The target was a CARD domain-containing protein from the catfish genus Silurus, and the sequence used may represent just one domain of it.

Target sequence: MAAEQLSKVRLCLIESVNVAALNDLIDCLRAIDPPVLSNREANQIQQGHQVTEDKTGLLVDMVSKKGNNASTHLFDILKLRHRDIFQGLPLDQAVDRNSYEHMDTNQYNYR

The site was a largely helical surface. It offered nonpolar side chains at C28, A31, I32, I77 and L80, among polar and charged ones at D33, T72, H73, D76, K79 and R83. The binder was a nanobody of 113 residues, numbered here sequentially along the chain, as is the target, rather than by an antibody convention.

Starting nanobody: QVQLVESGGGLVQPGRSLRLSCAASGYALKGFITAWYRQAPGKQRELVASILSKRYTNYADSVKGRFTISRDNGKNTVYLQMNSLKPEDTAVYYCNVRADTYWGQGTQVTVSS

A model of the two together, with the target as the first chain:
Amino acid sequence: MAAEQLSKVRLCLIESVNVAALNDLIDCLRAIDPPVLSNREANQIQQGHQVTEDKTGLLVDMVSKKGNNASTHLFDILKLRHRDIFQGLPLDQAVDRNSYEHMDTNQYNYR
Amino acid sequence: QVQLVESGGGLVQPGRSLRLSCAASGYALKGFITAWYRQAPGKQRELVASILSKRYTNYADSVKGRFTISRDNGKNTVYLQMNSLKPEDTAVYYCNVRADTYWGQGTQVTVSS
């Protein structure tokens, strides 16, 4: 579930994550116990690509492949440390449309 | 079933301290971000502090240096140590795990002279 949601918002993350946010996400994912990213995986993200968009894409792909628990950790970090990015994801866009005022929320379509 | 139960609130004089606790059941807190929020009457709920691990905590500017978040994984409990309390800290304090997903019922903190 979380891994599928992460894959769905891949492009939005590529477009919104800057260098500072990317570095914070990697650091936090290495700091979780047990770590979501190993030192080798963090280096692969940083060394294998020159532009932040490609690094962010690889980060998202690695985390989503690790499953729902890992993907939930990434969303938690976004919600609490990078709320501007999190609120710009498609799920937040559905919330931002004042859908709470419309009882027919097909309207809660966060997918 | 996930349950979060806050405790430790009360009425205190300015300058005093309180320690809030949030005991979790149905969900292990280890390895997940846990947070404290507060909501004062007529205001929106605001993030007070969050803890990812010992090294990664975050605090609202209004509480930095006065409040400390911590977690005891053995007791599956997160704490908020609140020192040098001010009337502006009066609010209902809520525990949160999985970043806005699971909430407790809240504990009232009232700071008045």
């Amino acid at each position: 579930m979380a891994a599928e949601q992460l894959s769905k918002v891949r492009l939005c993350l590529i477009e919104s994550v800057n260098v500072a946010a990317l570095n914070d996400l990697i650091d936090c994912l290495r700091a979780i116990d047990p770590p979501v990213l190993s030192n080798r995986e963090a280096n692969q993200i940083q060394q294998g690509h020159q532009v932040t968009e490609d690094k962010t894409g690889l980060l998202v792909d690695m985390v989503s492949k690790k499953g729902n628990n890992a993907s939930t950790h990434l969303f938690d970090i976004l919600k609490l440390r990078h709320r501007d990015i999190f609120q710009g994801l498609p799920l937040d866009q559905a919330v931002d449309r004042n859908s709470y005022e419309h009882m027919d929320t097909n309207q809660y379509n966060y997918r | 079933q996930v349950q979060l139960v806050e405790s430790g609130g009360g009425l205190v004089q300015p300058g005093r301290s309180l320690r809030l606790s949030c005991a979790a059941s149905g969900y292990a807190l280890k390895g997940f971000i846990t947070a404290w929020y507060r909501q004062a009457p007529g205001k929106q709920r605001e993030l007070v502090a969050s803890i990812l691990s010992k090294r990664y905590t975050n605090y609202a500017d209004s509480v930095k240096g006065r409040f400390t978040i911590s977690r005891d994984n053995g007791k599956n409990t997160v704490y908020l140590q609140m020192n040098s309390l001010k009337p502006e800290d009066t609010a209902v304090y809520y525990c949160n795990v999985r970043a806005d997903t699971y909430w407790g019922q809240g504990t009232q903190v009232t700071v008045s002279s």

All structures and binding effects described here were computed, and would need experiments to confirm them. Each variant was made from the best design up to that point, the parent sequence, and compared with it. Every swap was in the binder.

With A35->W, predicted binding to the target got much worse. A35, in CDR1, had only grazed target L80, and the tryptophan variant could not be placed on the target with confidence. A light contact need not mean spare room, and the indole was probably too large for this position.

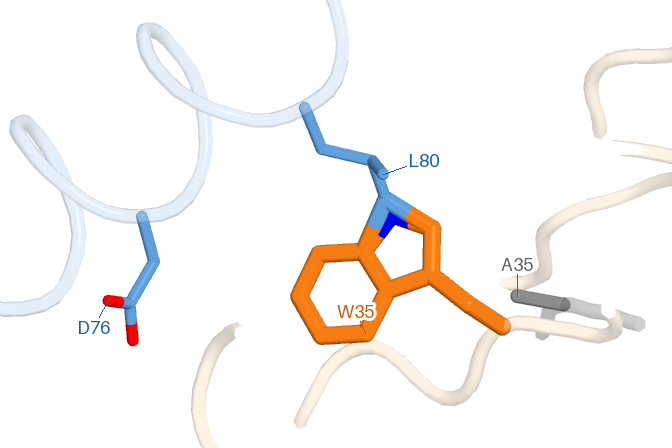
A35->W near target D76 and L80, with the old side chain in gray, the new one in orange and target residues in blue. The close-ups each come from a single predicted structure, whose polar contacts are dashed; the text follows the consensus of the predictions, so the two can differ.

The binder bearing S50->Q/Y56->W was predicted to underperform the parent sequence by a wide margin. Both positions lie in CDR2, where S50 had brushed target L80 and Y56 had rested against target C28 and A31. No reliable binding mode emerged. Both swaps added bulk, so crowding was plausible, but neither could be blamed separately.

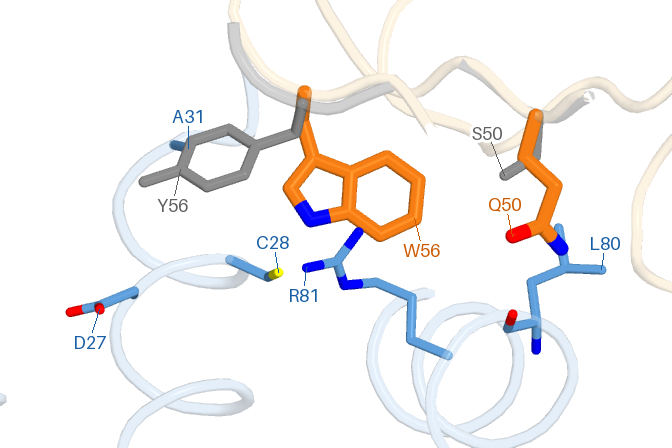
S50->Q/Y56->W laid onto the parent pose, with target D27, C28, A31, L80 and R81.

A35->I/Y56->R strongly disfavored complex formation in the prediction, and left the binder's placement uncertain. Isoleucine put a branched side chain where alanine had just reached target L80. Arginine replaced the flat ring lying on target C28 and A31 with a flexible, charged chain. Either could have spoiled the nonpolar fit.

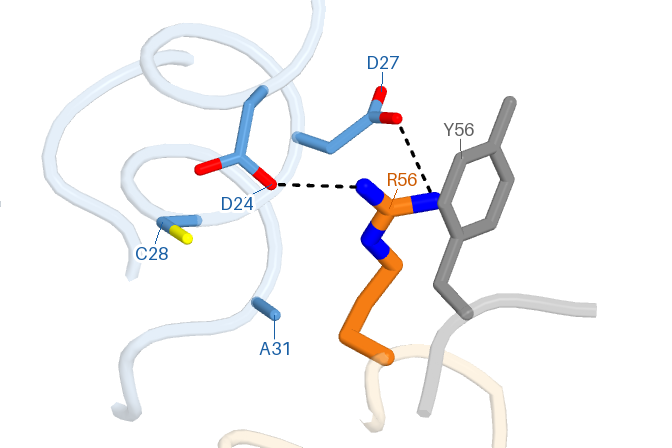
Y56->R beside target D24, D27, C28 and A31.

With the parent sequence as the baseline, A99->I kept predicted affinity about level. In CDR3, A99 had packed against target D76, K79 and L80, with a backbone hydrogen bond to K79. Isoleucine kept the packing but not that bond, and the pose shifted. Binder G31 gained a backbone-to-backbone hydrogen bond with target D33 and binder S53 bonded to the backbone of target A31, while binder I33 lost target L80. Gains and losses seemed to cancel, and the swap was not kept.

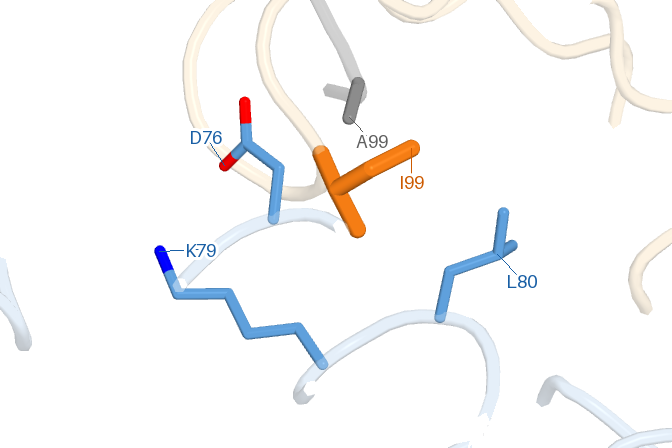
A99->I among target D76, K79 and L80.

Modelled binding under I33->T was severely impaired. I33 of CDR1 had sat against target D76, I77 and L80, and with threonine there was no dependable pose. Threonine keeps the branched shape but is shorter and carries a hydroxyl, which suggested that this patch needed the reach and nonpolar surface of isoleucine.

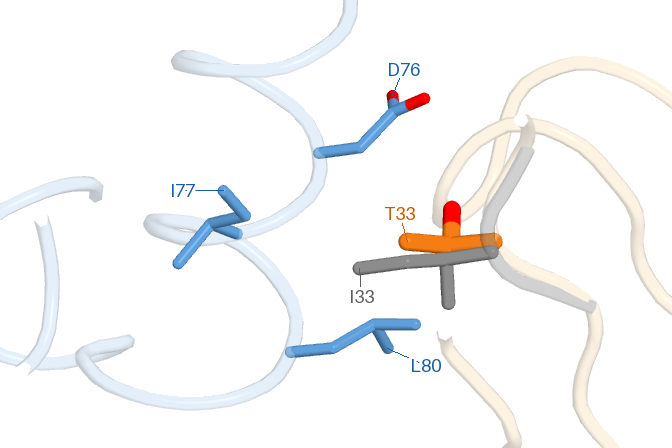
I33->T laid onto the parent pose, with target D76, I77 and L80.

When it came to R98->H, computed binding got worse. R98, in CDR3, had packed on and hydrogen-bonded to target T72 and formed a salt bridge with target D76. The histidine variant had no well-defined placement. Being shorter and mostly neutral, histidine was probably unable to maintain the pairing with the aspartate.

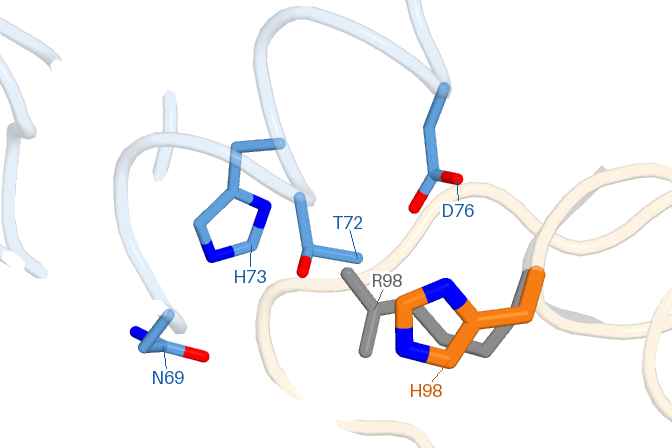
R98->H laid onto the parent pose, with target N69, T72, H73 and D76.

The binder bearing G31->V/T57->I fell behind the parent sequence in predicted binding. G31 of CDR1 had made a backbone hydrogen bond to target H73, and T57 of CDR2 had only skimmed target R81. The variant did not settle convincingly on the target. A branched valine might have strained the loop at a former glycine, but its effect could not be separated from that of the isoleucine.

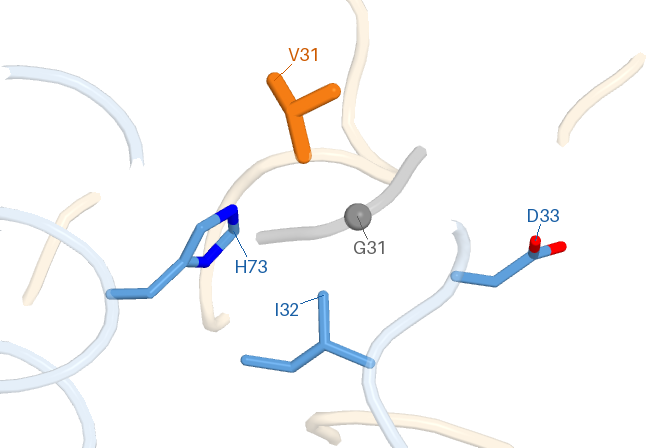
G31->V laid onto the parent pose, with target I32, D33 and H73.

L52->I/R98->L was predicted to disfavor complex formation, and gave no trustworthy pose. L52 of CDR2 had packed against target C28 and I32, where isoleucine offered similar chemistry in a different shape. Leucine at 98 could supply neither the hydrogen bond to target T72 nor the salt bridge to target D76. That loss seemed the likelier cause, given the histidine result, though the swaps were not tested apart.

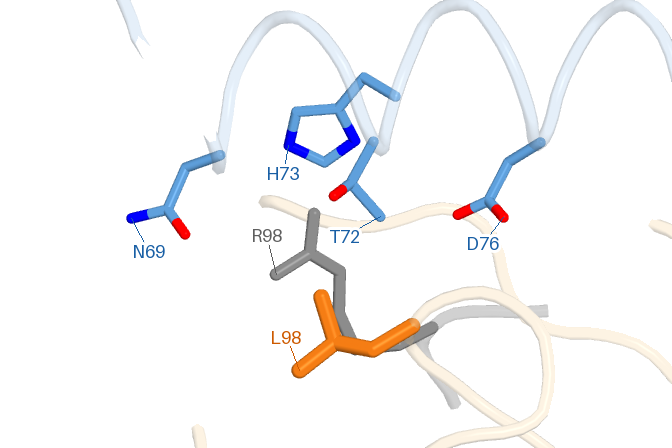
R98->L near target N69, T72, H73 and D76.

Relative to the parent sequence, L52->S/A99->Q sharply lowered predicted affinity. Serine removed most of the nonpolar surface that had covered target C28 and I32, while glutamine brought a longer, polar side chain to target D76, K79 and L80. Either might explain why no clear binding mode was found.

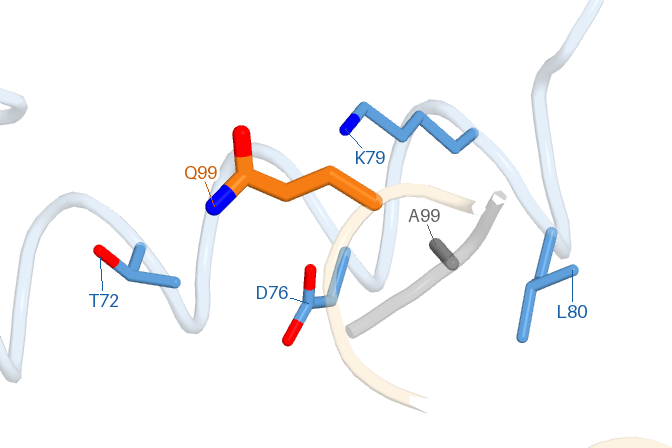
A99->Q laid onto the parent pose, with target T72, D76, K79 and L80.

Computed binding under N58->F/R98->H was impaired, and the pose was unresolved. N58 of CDR2 had lain at the edge of target L80 and R81. Histidine at 98 had already been unfavorable alone, presumably through loss of the arginine's bonds to target T72 and D76. The variant showed only that phenylalanine at 58 did not rescue it.

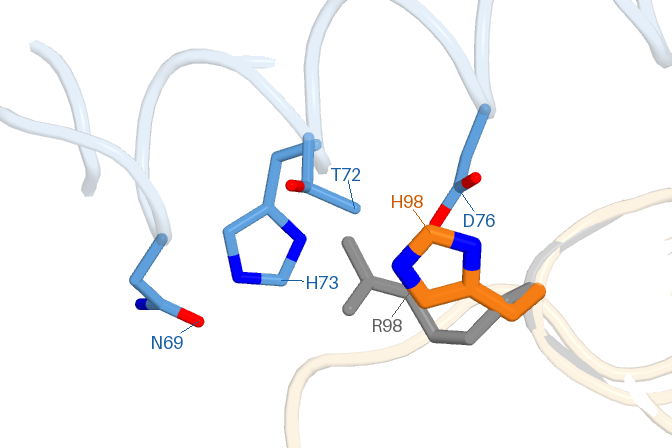
R98->H from the double swap, laid onto the parent pose with target N69, T72, H73 and D76.

With A99->Y, predicted binding got much worse, and the binder could no longer be positioned reliably. The space against target D76, K79 and L80 had accepted isoleucine with a shift in pose. A rigid aromatic ring apparently asked for more room than such a shift could provide.

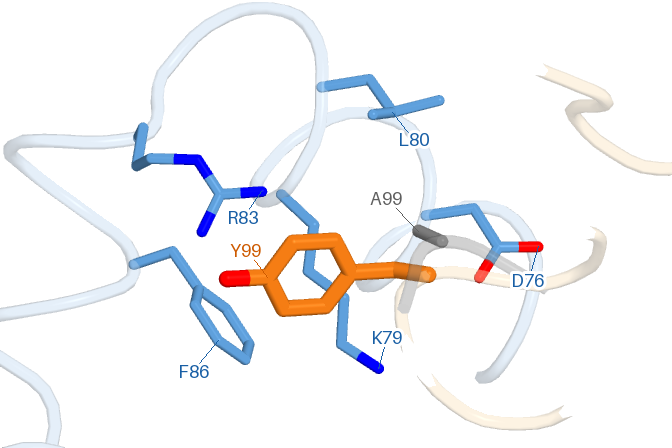
A99->Y laid onto the parent pose, with target D76, K79, L80, R83 and F86.

The binder bearing G31->S/F32->Y was predicted to outperform the parent sequence. In this stretch of CDR1, G31 had bonded through its backbone to target H73, and F32 had packed on the same histidine. The pose shifted, and S31 instead hydrogen-bonded to the backbone of target D33. Y32 kept the ring on target H73, and binder I33 gained packing on target R81. Adding hydroxyls while keeping the aromatic contact seemed to suit this polar region, although the credit belonged to the pair. Both swaps were carried forward.

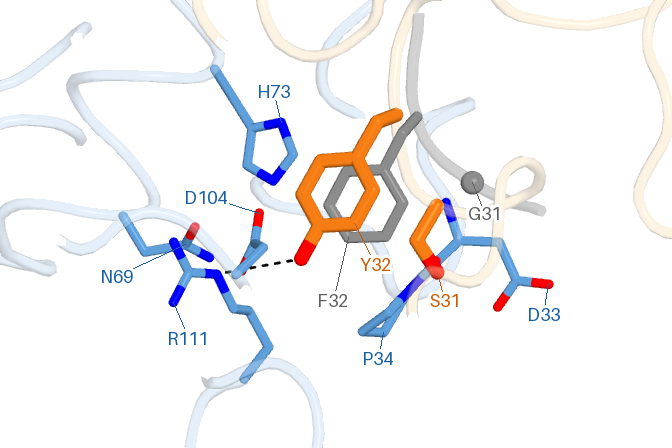
G31->S/F32->Y with the old binder laid onto the new pose, near target D33, P34, N69, H73, D104 and R111.

Y27->F favored complex formation in the prediction. Y27 of CDR1 had made no steady contact with the target, whereas F27 packed on M103 in a target loop. The pose shifted so that binder Y32 and V97 also met that methionine, and Y32 hydrogen-bonded to the backbone of target D104. Removing the hydroxyl probably let the ring join a nonpolar cluster around the methionine without burying a polar group. This variant, with S31, Y32 and F27, became the parent sequence.

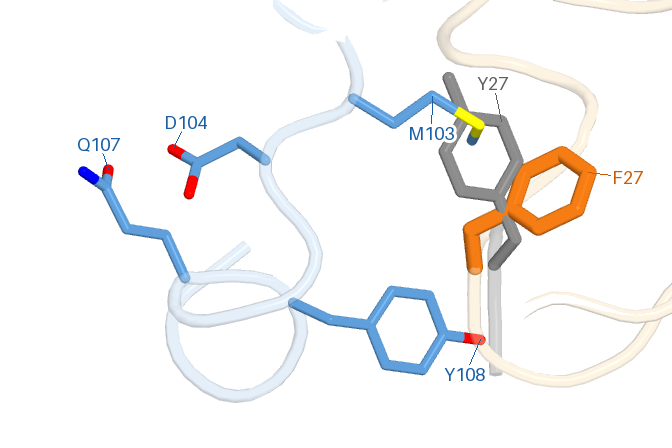
Y27->F near target M103, D104, Q107 and Y108.

Against this new baseline, A35->L greatly lowered predicted affinity. A35 by now packed directly on target L80, and the leucine variant had no credible pose. Tryptophan, isoleucine (in a double swap) and leucine had all fared badly here, which pointed to a gap with room for little more than a methyl group.

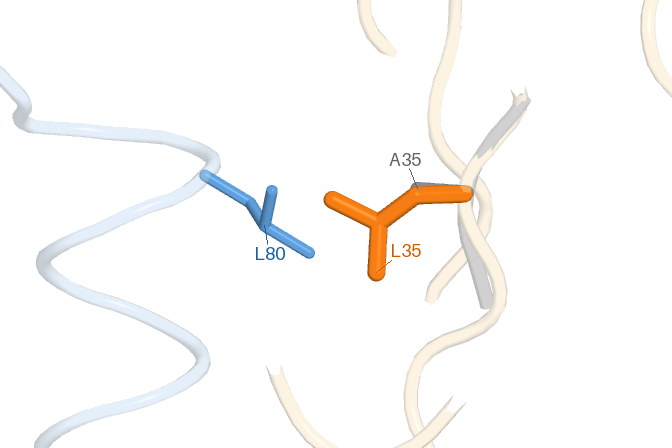
A35->L laid onto the parent pose, beside target L80.

Modelled binding under Y32->K/T101->F was heavily impaired. Y32 had packed on target H73 and M103 and bonded to the backbone of target D104, but K32 merely grazed target D33 and P34. In CDR3, T101 had brushed target Y100, and F101 did no more than brush target E101 and N106.

The pose shifted, and packing was lost between binder F27 and target M103, binder K30 and target D33, and binder I33 and target R81. Binder R98 gained a salt bridge with target E101 but came close to the like charge of target K79. Loss of the ring at 32 was a plausible cause, though not an isolated one.

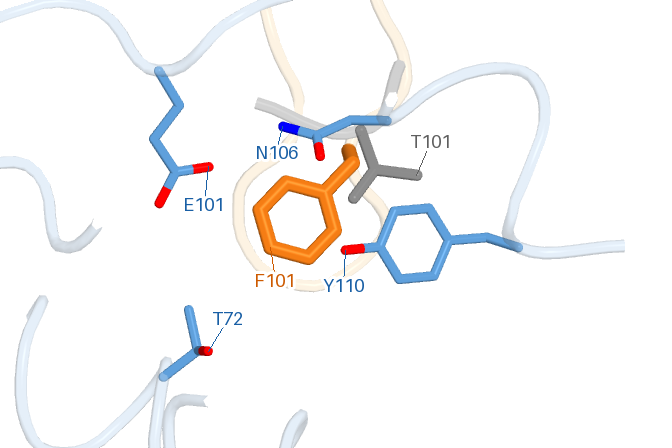
T101->F with the old binder laid onto the new pose, near target T72, E101, N106 and Y110.

When it came to Y32->R, predicted binding got far worse, with no convincing placement on the target. Arginine can donate hydrogen bonds, but it evidently could not stand in for a neutral ring packed against target H73 and M103. This agreed with the lysine variant in arguing against a long, positive side chain here.

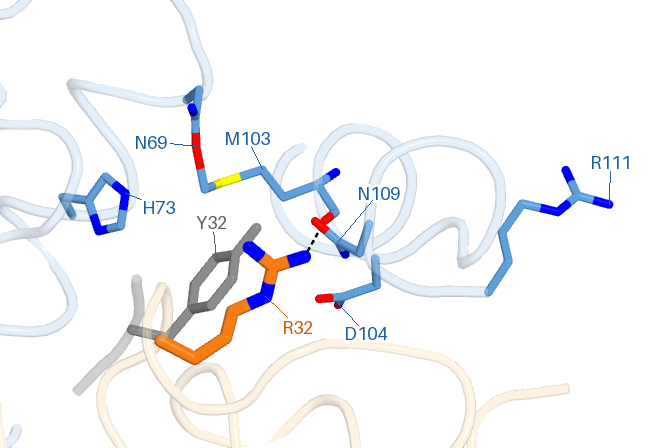
Y32->R among target N69, H73, M103, D104, N109 and R111.

The binder bearing Y32->F underperformed the parent sequence in computed binding. Phenylalanine kept the packing on target H73 and M103 and also touched target Y108. However, the hydrogen bond to the backbone of target D104 disappeared, and binder Y56 lost its packing on target R81. The milder penalty than with arginine suggested that the ring did much of the work and the hydroxyl added to it.

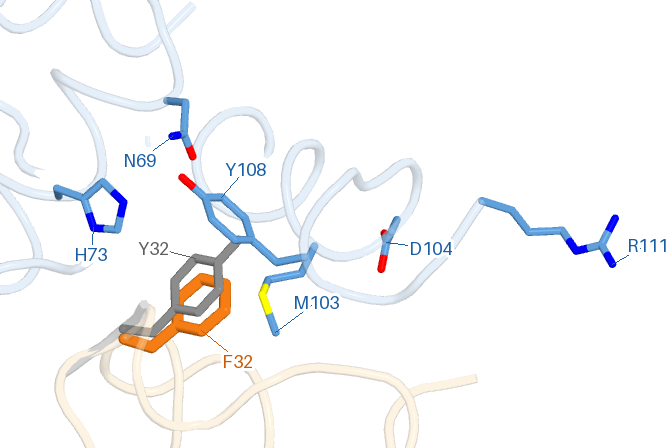
Y32->F among target N69, H73, M103, D104, Y108 and R111.

R98->K was predicted to disfavor complex formation strongly. In this parent, R98 had hydrogen-bonded to target N69 and H73, packed on target T72 and M103, and formed the salt bridge with target D76. K98 made only slight contact with that aspartate. The pose shifted, and although binder I33 picked up target I77, binder F27 and Y32 both left target M103, and Y32 lost its bond to target D104. Positive charge alone was apparently insufficient without the reach and broad, multiple-donor guanidinium of arginine.

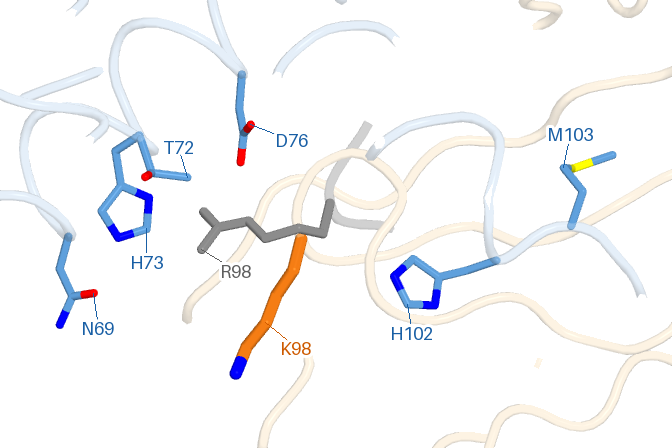
R98->K near target N69, T72, H73, D76, H102 and M103.

Compared with the parent sequence, F27->Y/T57->P lowered predicted affinity a great deal. Back as tyrosine, residue 27 gave up target M103 and had no steady contact. T57 had made a backbone hydrogen bond to target R81, which proline only grazed. In the shifted pose, binder Y32 lost target M103 and D104, and binder K30 lost its packing on target D33. The reversal at 27 undid an earlier gain, and proline, which restricts the backbone and lacks an amide hydrogen, may have added to the cost.

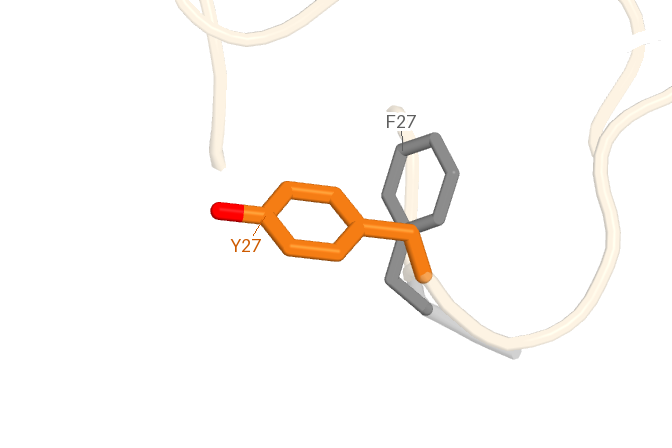
F27->Y with the old binder laid onto the new pose, with no target residue close enough to be drawn.

The best design overall carried Y27->F/G31->S/F32->Y. It was predicted to bind far better than the starting nanobody, with moderate confidence in the modelled interface.

Final sequence: QVQLVESGGGLVQPGRSLRLSCAASGFALKSYITAWYRQAPGKQRELVASILSKRYTNYADSVKGRFTISRDNGKNTVYLQMNSLKPEDTAVYYCNVRADTYWGQGTQVTVSS

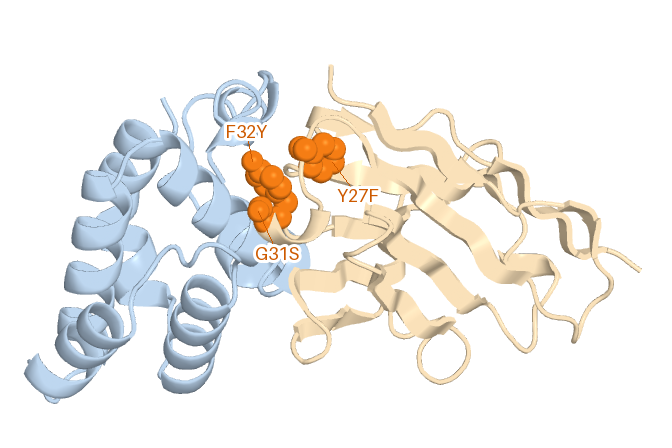
The final complex, with the target in pale blue, the binder in pale orange and the side chains that differ from the start as orange spheres.

Taken together, the predictions favored a binder that covered both the helical face and the loop around target M103. That methionine gathered binder V2, F27, Y32, V97, R98 and Y102, with phenylalanine preferred over tyrosine at 27. At 32 the preference was reversed, with tyrosine supplying both a ring for target H73 and M103 and a hydrogen bond to the backbone of target D104. Serine at 31, bonded to the backbone of target D33, was favored in combination with it. Position 98 called for arginine to engage target N69, T72, H73 and D76.

Around target L80, the predictions favored nonpolar isoleucine at 33, alanine at 35, and alanine or isoleucine at 99. L52 and Y56 covered the patch at target C28, A31 and I32 and seemed worth keeping, though they were changed only in double swaps. Binder K30 and D100 added salt bridges to target D33 and K79, respectively, and were never varied. The changes to avoid, on these predictions, were extra bulk at 35, a large ring at 99, threonine at 33, a positive side chain at 32, and replacing R98, even with lysine.